The target was an acylphosphatase from Nitrososphaerota.

Target sequence: MNARLIITGNVQGVGFRAFVRNRAIKNNITGWVKNLDDGSVEALLSGSQENLDKLIEITRRGTPWSKVSDVVVTYSEDQKEYSLFEIIS

Starting minibinder sequence: SDPEEELRRRVEEYVRKNNLIDERAQRMLEEIKKARQAGDREKLKRVSREFMETMDKKIAKVKDPDIRQLLKEYLNDFKPGFRERFGE

Computed backbone of the complex, before any changes:
């Protein structure tokens, strides 16, 4: 199962992509995370629905120096698989 | 209940209750945001380093070892992001 996230707030330049990657690895989630030009962060998460839901909630909480205003989630049954979790630029 | 989620809640409450991200720390975060938007790499590097050093010192003083450890993990996420951008 895949989930695509658009994460808005003060989430760039504060280690947020590394935060997401490290929690994705811990929860057996593959995919990627990247900064968008409008200041938001986009992530594609692939894993079990249970693990996806855990990471999404971790992401909504954020870190003490980030400010997550919203997380828009789109689930997909897409069969595309990823072997690891990468930060893209 | 999930023990990791409970710890995250405790850390959030600790940060808020103890003003861990105080007015000076908030100003550094705002200066980081402004430097990034302006493409001012030297200021971004300088203020990011100051912020990380300030947080290292504050986290070291946290008495609850579980809270201290999770805060260290969050700050370590900040450090790799900084290193990837500036090669340090």
């Amino acid at each position: 199962m895949n989930a695509r996230l658009i994460i808005t707030g003060n989430v760039q330049g504060v280690g947020f992509r590394a935060f997401v990657r490290n929690r994705a690895i811990k929860n057996n989630i593959t995919g990627w995370v990247k900064n968008l030009d409008d200041g938001s962060v986009e992530a594609l998460l692939s894993g079990s629905q249970e693990n996806l839901d855990k990471l999404i909630e971790i992401t909504r909480r954020g870190t003490p120096w980030s400010k997550v205003s919203d997380v828009v989630v789109t689930y997909s049954e897409d069969q595309k698989e990823y072997s690891l979790f990468e930060i893209i630029s | 209940s999930d023990p990791e989620e409970e710890l995250r809640r405790r850390v959030e409450e600790y940060v808020r209750k103890n003003n861990l991200i105080d007015e000076r720390a908030q100003r550094m975060l705002e200066e980081i945001k402004k430097a990034r938007q302006a493409g001012d790499r030297e200021k971004l590097k300088r203020v990011s380093r100051e912020f990380m050093e300030t947080m290292d010192k504050k986290i070291a003083k946290v008495k609850d070892p579980d809270i201290r450890q999770l805060l260290k993990e969050y700050l370590n996420d900040f450090k790799p992001g900084f290193r990837e951008r500036f090669g340090e």

All structures and effects on binding described here came from computational prediction, and none was measured in a laboratory.

Tyr74 to Met, applied to helix 4 of the starting binder, yielded a variant predicted to bind more tightly. The tyrosine had lain against the target's Phe19, Arg23, Thr63, Pro64 and Trp65, and methionine kept all of these except Arg23. A flexible, nonpolar side chain may have settled more easily into this largely hydrophobic patch, at least in the starting background. The variant became the parent, the best design so far and the basis for further edits.

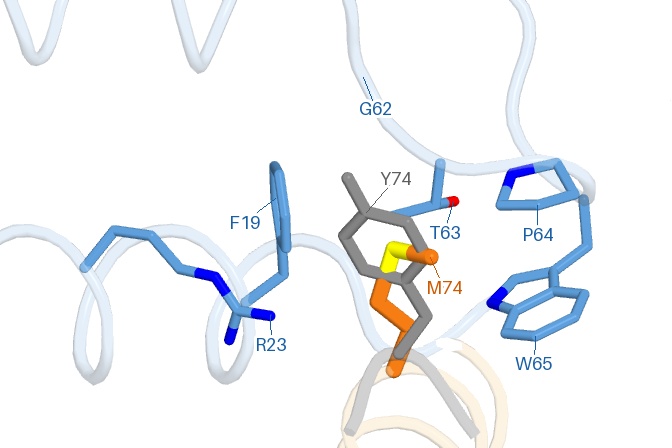
Tyr74 to Met, with the old side chain in gray, the new one in orange, and target Phe19, Arg23, Thr63, Pro64 and Trp65 in blue. Each close-up shows one of several predicted models, with close polar atoms joined by dashes; the text follows the consensus of the predictions, so the two can differ.

Glu5 to Leu and Arg8 to Ile, made together in helix 1, appeared to improve predicted binding. Position 5 gave up a salt bridge to target Arg61, and the leucine lay instead against target Lys54, Glu57 and Ile58. Ile8 kept the arginine's contact with target Ile58 and also rested on target Arg61. Nearby, binder Asp2 paired with target Lys54, and binder Glu4 moved its salt bridge from target Lys26 to Arg23, while binder Asp77 lost its own to that arginine. Better nonpolar cover for the target helix was a plausible cause, though neither edit could be credited alone. Both were carried forward.

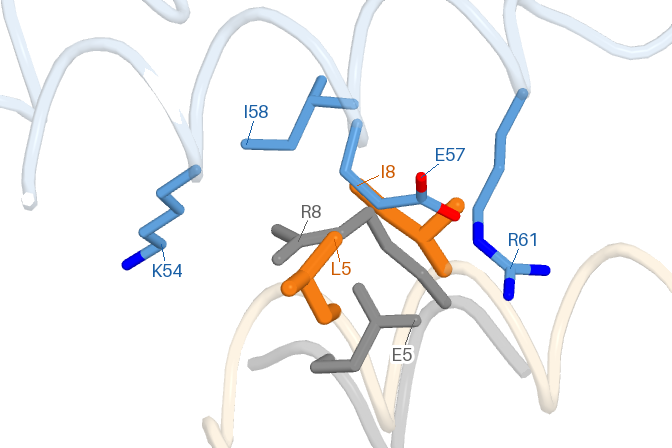
Glu5 to Leu and Arg8 to Ile, beside target Lys54, Glu57, Ile58 and Arg61.

Predicted binding by the Leu75 to His variant trailed that of the parent. Both side chains reached from helix 4 to target Trp65, but the variant lost a hydrogen bond elsewhere, between binder Arg36 and target Gln12. The flat, more polar imidazole probably fitted against the indole less well than leucine did. Leu75 stayed.

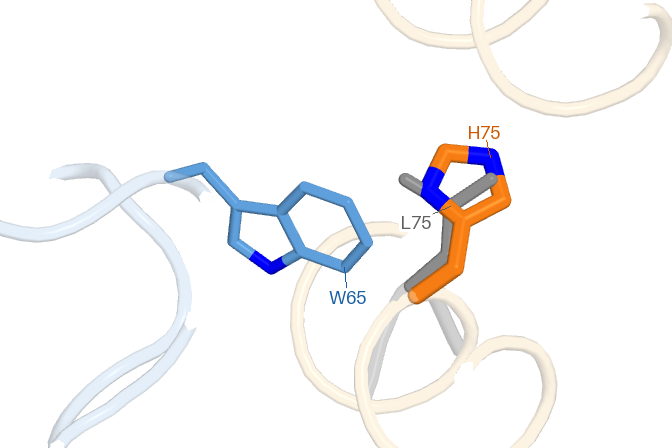
Leu75 to His, next to target Trp65.

What Arg36 to Met produced in the model was essentially unaltered binding. The arginine, in helix 2, had touched target Gln12 and Gly13 and hydrogen-bonded to the glutamine. Methionine preserved the packing without the hydrogen bond, which suggested that the bond contributed little. The edit was not kept.

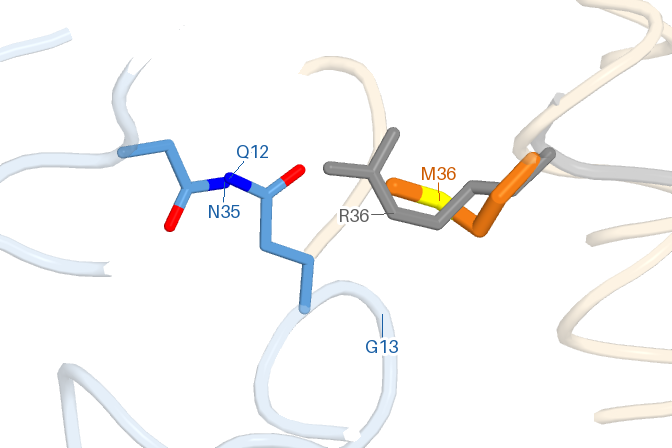
Arg36 to Met, with target Gln12, Gly13 and Asn35.

With Leu70 to Ile, predicted affinity stayed flat. This helix 4 residue only grazed target Arg23 in either form, so exchanging one aliphatic isomer for the other changed little that the target could sense. The parent was retained.

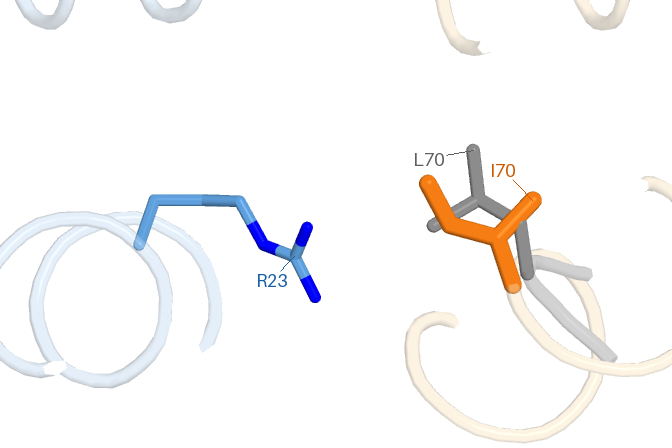
Leu70 to Ile, near target Arg23.

In the variant combining Met74 to Asp with Asp77 to His, the modelled association with the target was far weaker than in the parent. Met74 had occupied the patch formed by target Phe19, Thr63, Pro64 and Trp65. Binder Asp77, a turn further along helix 4, had lain against target Ala18 and Phe19 and hydrogen-bonded to target Asn22. The variant could not be placed reliably on the target, so its contacts were unknown. Burying a carboxylate in the hydrophobic patch would be costly, but the histidine may also have contributed. Both edits were dropped.

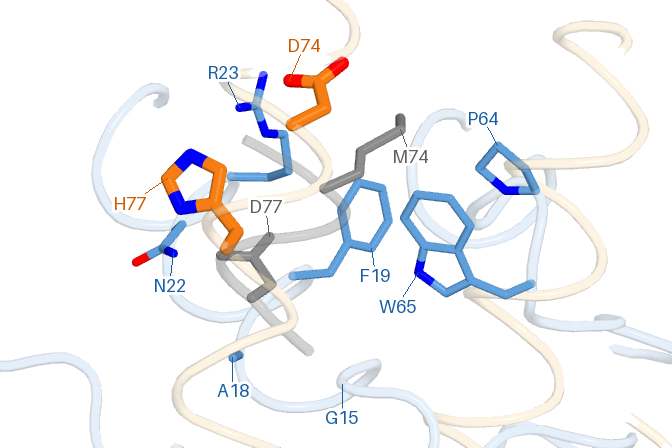
Met74 to Asp and Asp77 to His, laid onto the parent's pose, with target Ala18, Phe19, Asn22, Arg23, Pro64 and Trp65.

Ile32 to Met, applied to helix 2, yielded a much looser binder in the prediction. The isoleucine had only brushed target Gly13, and the variant had no dependable binding geometry. So marginal a contact did not explain so large a loss, although the isoleucine may have mattered to the packing of the binder's own helices. Ile32 was kept.

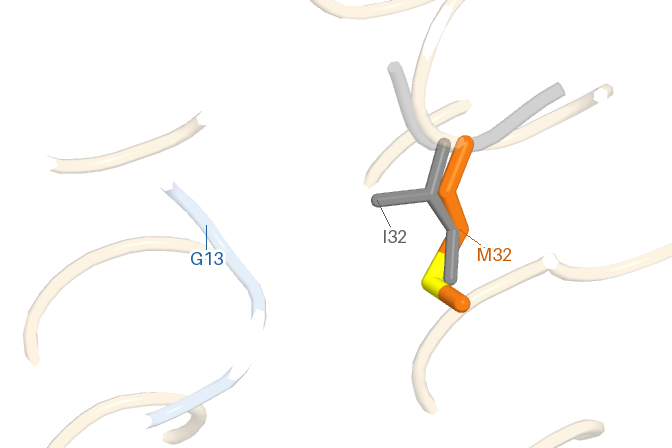
Ile32 to Met, superimposed on the parent's pose, near target Gly13.

Phe51 to Ile appeared to have no real effect on predicted binding. The phenylalanine had reached from helix 3 to target Trp65, whereas the smaller isoleucine made no lasting contact with the target. Binder Glu12 also stopped packing against target Arg61. The ring at 51 therefore seemed a dispensable part of the tryptophan's surroundings, and the parent stayed as it was.

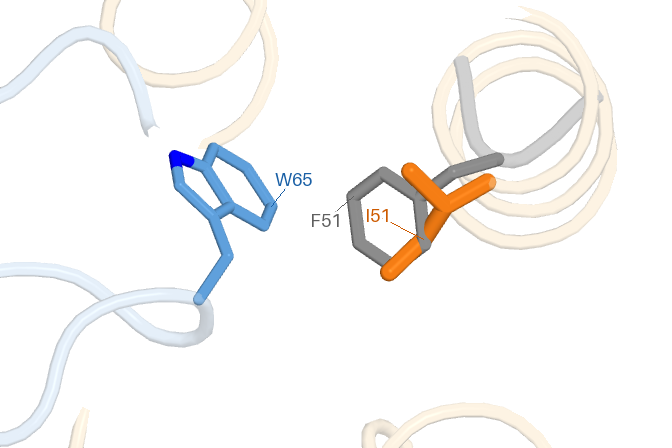
Phe51 to Ile, with target Trp65.

Computed binding by the Pro80 to Glu variant surpassed that of the parent. The proline, in helix 4, had made no consistent contact with the target, while glutamate lay against target Ala18 and formed a salt bridge with target Arg21. The gain may have come from this new charge pair, from relieving the helix of a proline, or from both. Glu80 joined Leu5, Ile8 and Met74 in the new parent.

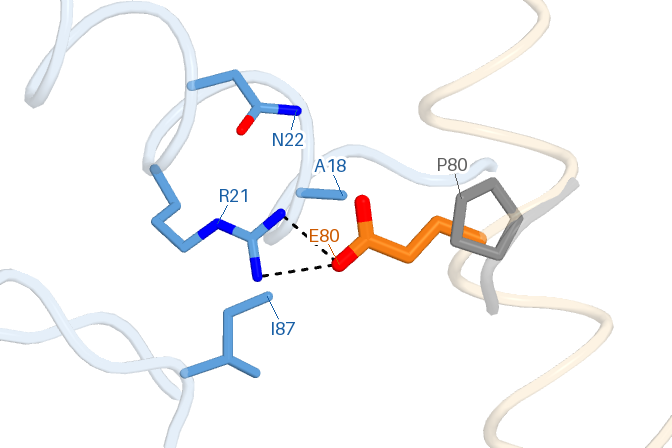
Pro80 to Glu, with target Ala18, Arg21, Asn22 and Ile87.

What the reversion of Met74 to Tyr produced was predicted binding much like the parent's. Tyrosine touched the same target residues as methionine, namely Phe19, Thr63, Pro64 and Trp65, while binder Leu5 lost contact with target Ile58. Unlike the tyrosine of the starting design, it did not lean on target Arg23. Methionine's earlier advantage thus seemed to depend on the surrounding sequence, with either large side chain able to serve here. Met74 remained.

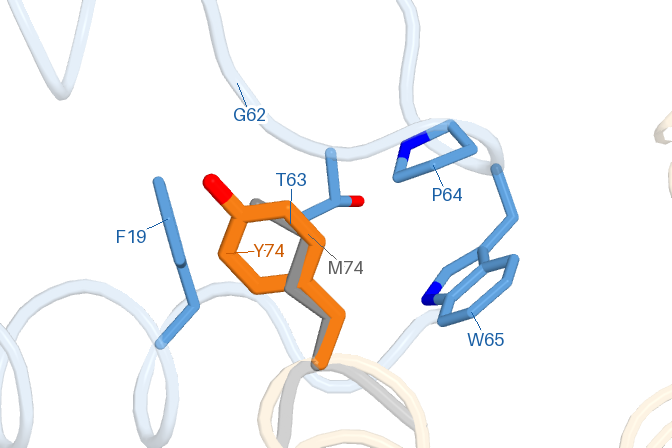
Met74 to Tyr, among target Phe19, Gly62, Thr63, Pro64 and Trp65.

For Ile21 to Thr together with Asp77 to Glu, expected affinity was level with the parent's. Threonine, in a binder loop, still met target Pro64. Glutamate kept the aspartate's contacts with target Ala18 and Phe19 and its hydrogen bond to target Asn22, against which it now also packed. A backbone hydrogen bond appeared between binder Met74 and target Trp65, and binder Glu80 slipped off target Ala18. Each replacement seemed to do roughly its predecessor's job, though opposing effects could have cancelled. Neither was adopted.

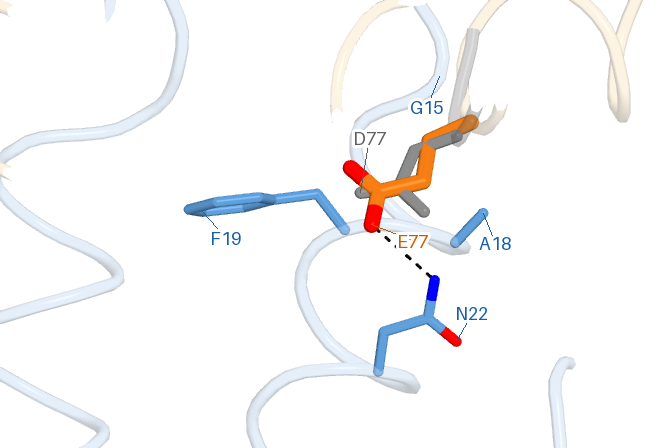
Asp77 to Glu, with target Gly15, Ala18, Phe19 and Asn22.

In the Leu29 to Pro variant, the predicted hold on the target was weaker than in the parent. Proline still touched target Trp65, as leucine had, and its backbone gained a hydrogen bond to target Asn10. However, binder Met55 and Phe78 both lost contact with the tryptophan. Proline lacks the amide hydrogen that a helix relies on, so it may have distorted helix 2 and loosened the cluster around that ring. The edit was discarded.

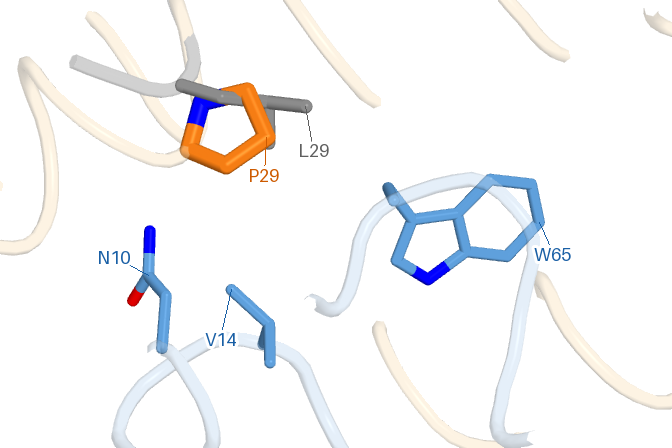
Leu29 to Pro, with target Asn10, Val14 and Trp65.

Arg36 to Val yielded a binder computed to be about equivalent to the parent. Valine stayed against target Gln12 but could not supply the arginine's hydrogen bond, and binder Lys33, a turn back along helix 2, picked up a contact with target Asn10. As with methionine at this position, the hydrogen bond seemed expendable. Arg36 was left in place.

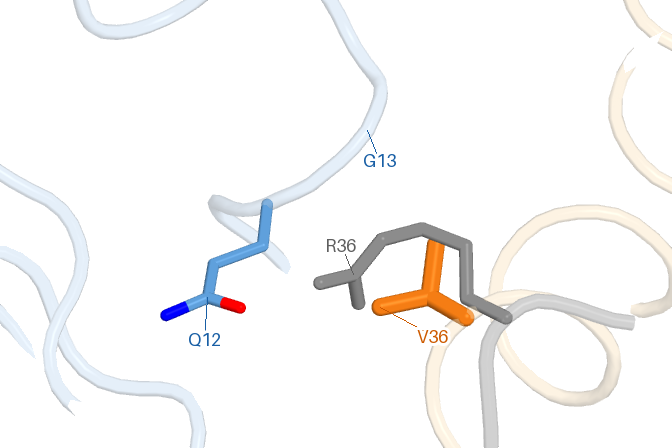
Arg36 to Val, beside target Gln12 and Gly13.

Ile8 to Phe appeared to make little difference to modelled binding. Both residues reached from helix 1 to target Ile58, but the ring exchanged isoleucine's contact with target Arg61 for contacts with target Phe19 and Arg23. The trade looked even, suggesting room for nonpolar side chains of different shapes. The parent kept Ile8.

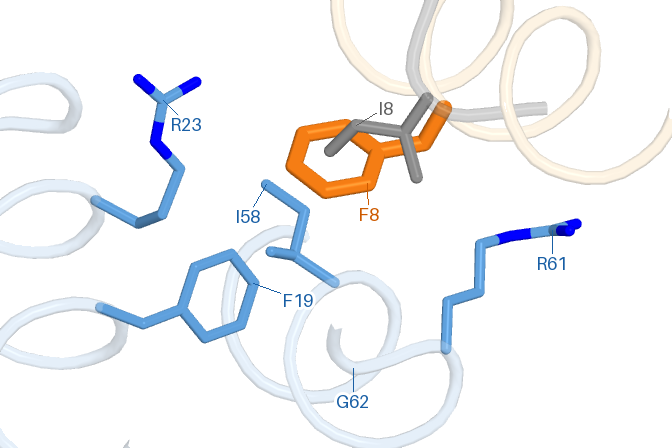
Ile8 to Phe, with target Phe19, Arg23, Ile58 and Arg61.

Predicted binding by the variant carrying Glu4 to Tyr and Ile21 to Leu resembled that of the parent. In helix 1, Glu4 had formed salt bridges with target Arg23 and Lys54, hydrogen-bonded to target Asn27 and rested against target Lys26, Lys54 and Ile58. Tyrosine instead hydrogen-bonded to target Arg23 and lay against it and target Ile58, while the loop leucine maintained the contact with target Pro64. Binder Asp77 gained a salt bridge to target Arg23, and binder Glu80 a hydrogen bond to target Asn22, but binder Leu5 and Met55 parted from target Lys54 and Trp65, respectively. These gains and losses may have balanced. Neither edit was carried forward.

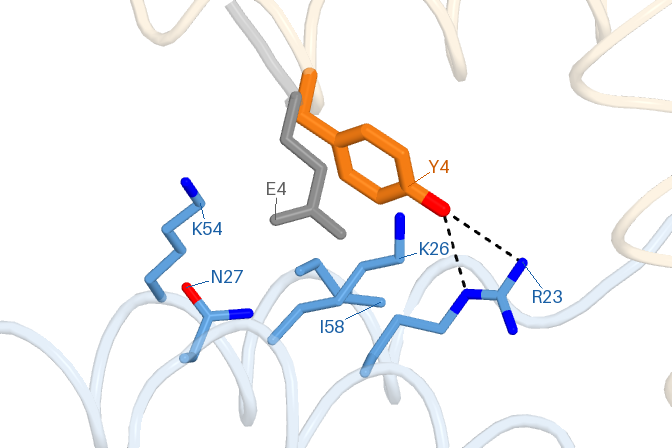
Glu4 to Tyr, with target Arg23, Lys26, Asn27, Lys54 and Ile58.

What Leu75 to Trp produced was weaker predicted binding. The new indole still met target Trp65, as binder Ile21 and Ile59 now did too, and binder Lys33 hydrogen-bonded to target Asn10. Against that, binder Arg36 lost its grip on target Gln12, and binder Met74 came away from target Thr63. The bulky ring probably shifted how the binder sat. Taken with the histidine result, this suggested that the site suited an aliphatic side chain better than a ring, and Leu75 stayed.

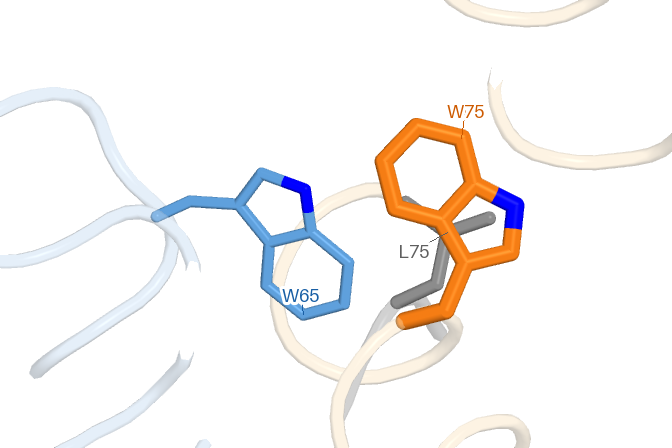
Leu75 to Trp, next to target Trp65.

With Leu70 to Trp and Asp77 to Ile, both in helix 4, predicted affinity fell sharply. Where leucine had skimmed target Arg23, tryptophan lay against target Pro64. Isoleucine touched target Ala18, Phe19 and Asn22 but lacked the aspartate's hydrogen bond to the asparagine. In helix 1, binder Glu4 lost target Lys26 and Asn27, and binder Leu5 lost target Lys54. Added bulk at 70, the missing polar group at 77, or both could have been responsible. The pair was rejected.

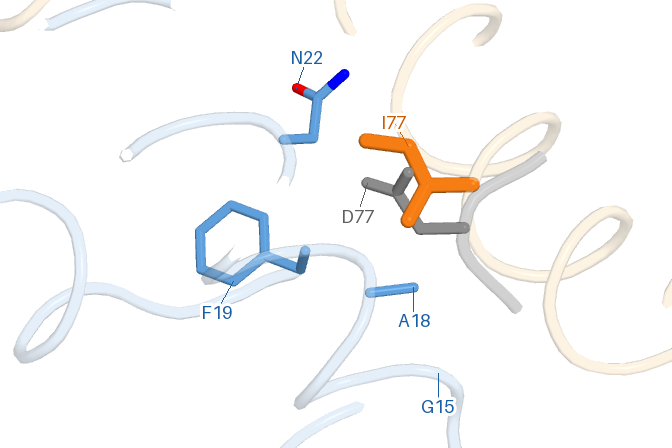
Asp77 to Ile, with target Gly15, Ala18, Phe19 and Asn22.

The best design overall carried Glu5 to Leu, Arg8 to Ile, Tyr74 to Met and Pro80 to Glu. It was predicted to bind far better than the starting design, and its interface was modelled with confidence.

Final sequence: SDPELELIRRVEEYVRKNNLIDERAQRMLEEIKKARQAGDREKLKRVSREFMETMDKKIAKVKDPDIRQLLKEMLNDFKEGFRERFGE

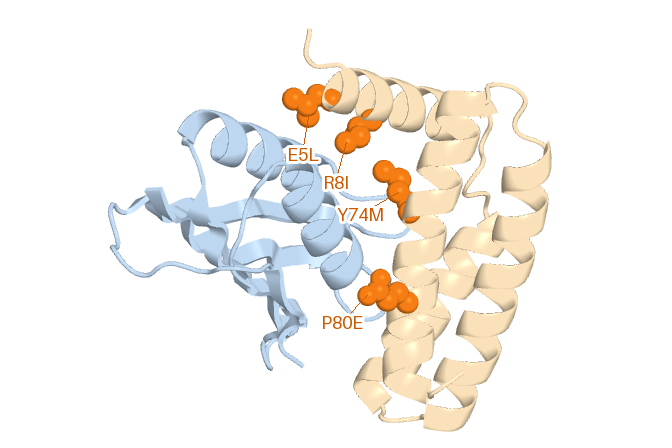
The whole final complex, with the target in pale blue, the binder in pale orange, and the side chains that differ from the start as orange spheres.

The predictions favored a binder that covered the target's Phe19, Pro64 and Trp65 with hydrophobic side chains. Binder position 74 suited a large, uncharged residue, with methionine ahead of tyrosine in one background and level with it in another. Leucine was preferred at binder positions 29 and 75, which surrounded the tryptophan along with binder Met55 and Phe78. Nonpolar residues at binder positions 5 and 8 were favored as a pair over target Ile58. Around this core, acidic binder residues met a polar, largely basic rim: Glu80 paired with target Arg21, Asp or Glu at 77 hydrogen-bonded to target Asn22, and binder Asp2, Glu4, Glu12 and Glu73 faced target Lys54, Arg23 and Arg61.

The models tolerated the replacements tried at binder positions 4, 21, 36 and 51, as well as Phe at 8 and Ile at 70, without rewarding them. They disfavored rings at 75, proline at the helical positions 29 and 80 and, strongly, methionine in place of Ile32, even though that residue scarcely met the target. They also weighed heavily against Asp74 with His77 and Trp70 with Ile77, combinations that put charge into the hydrophobic patch or bulk at its edge while removing the acid at 77.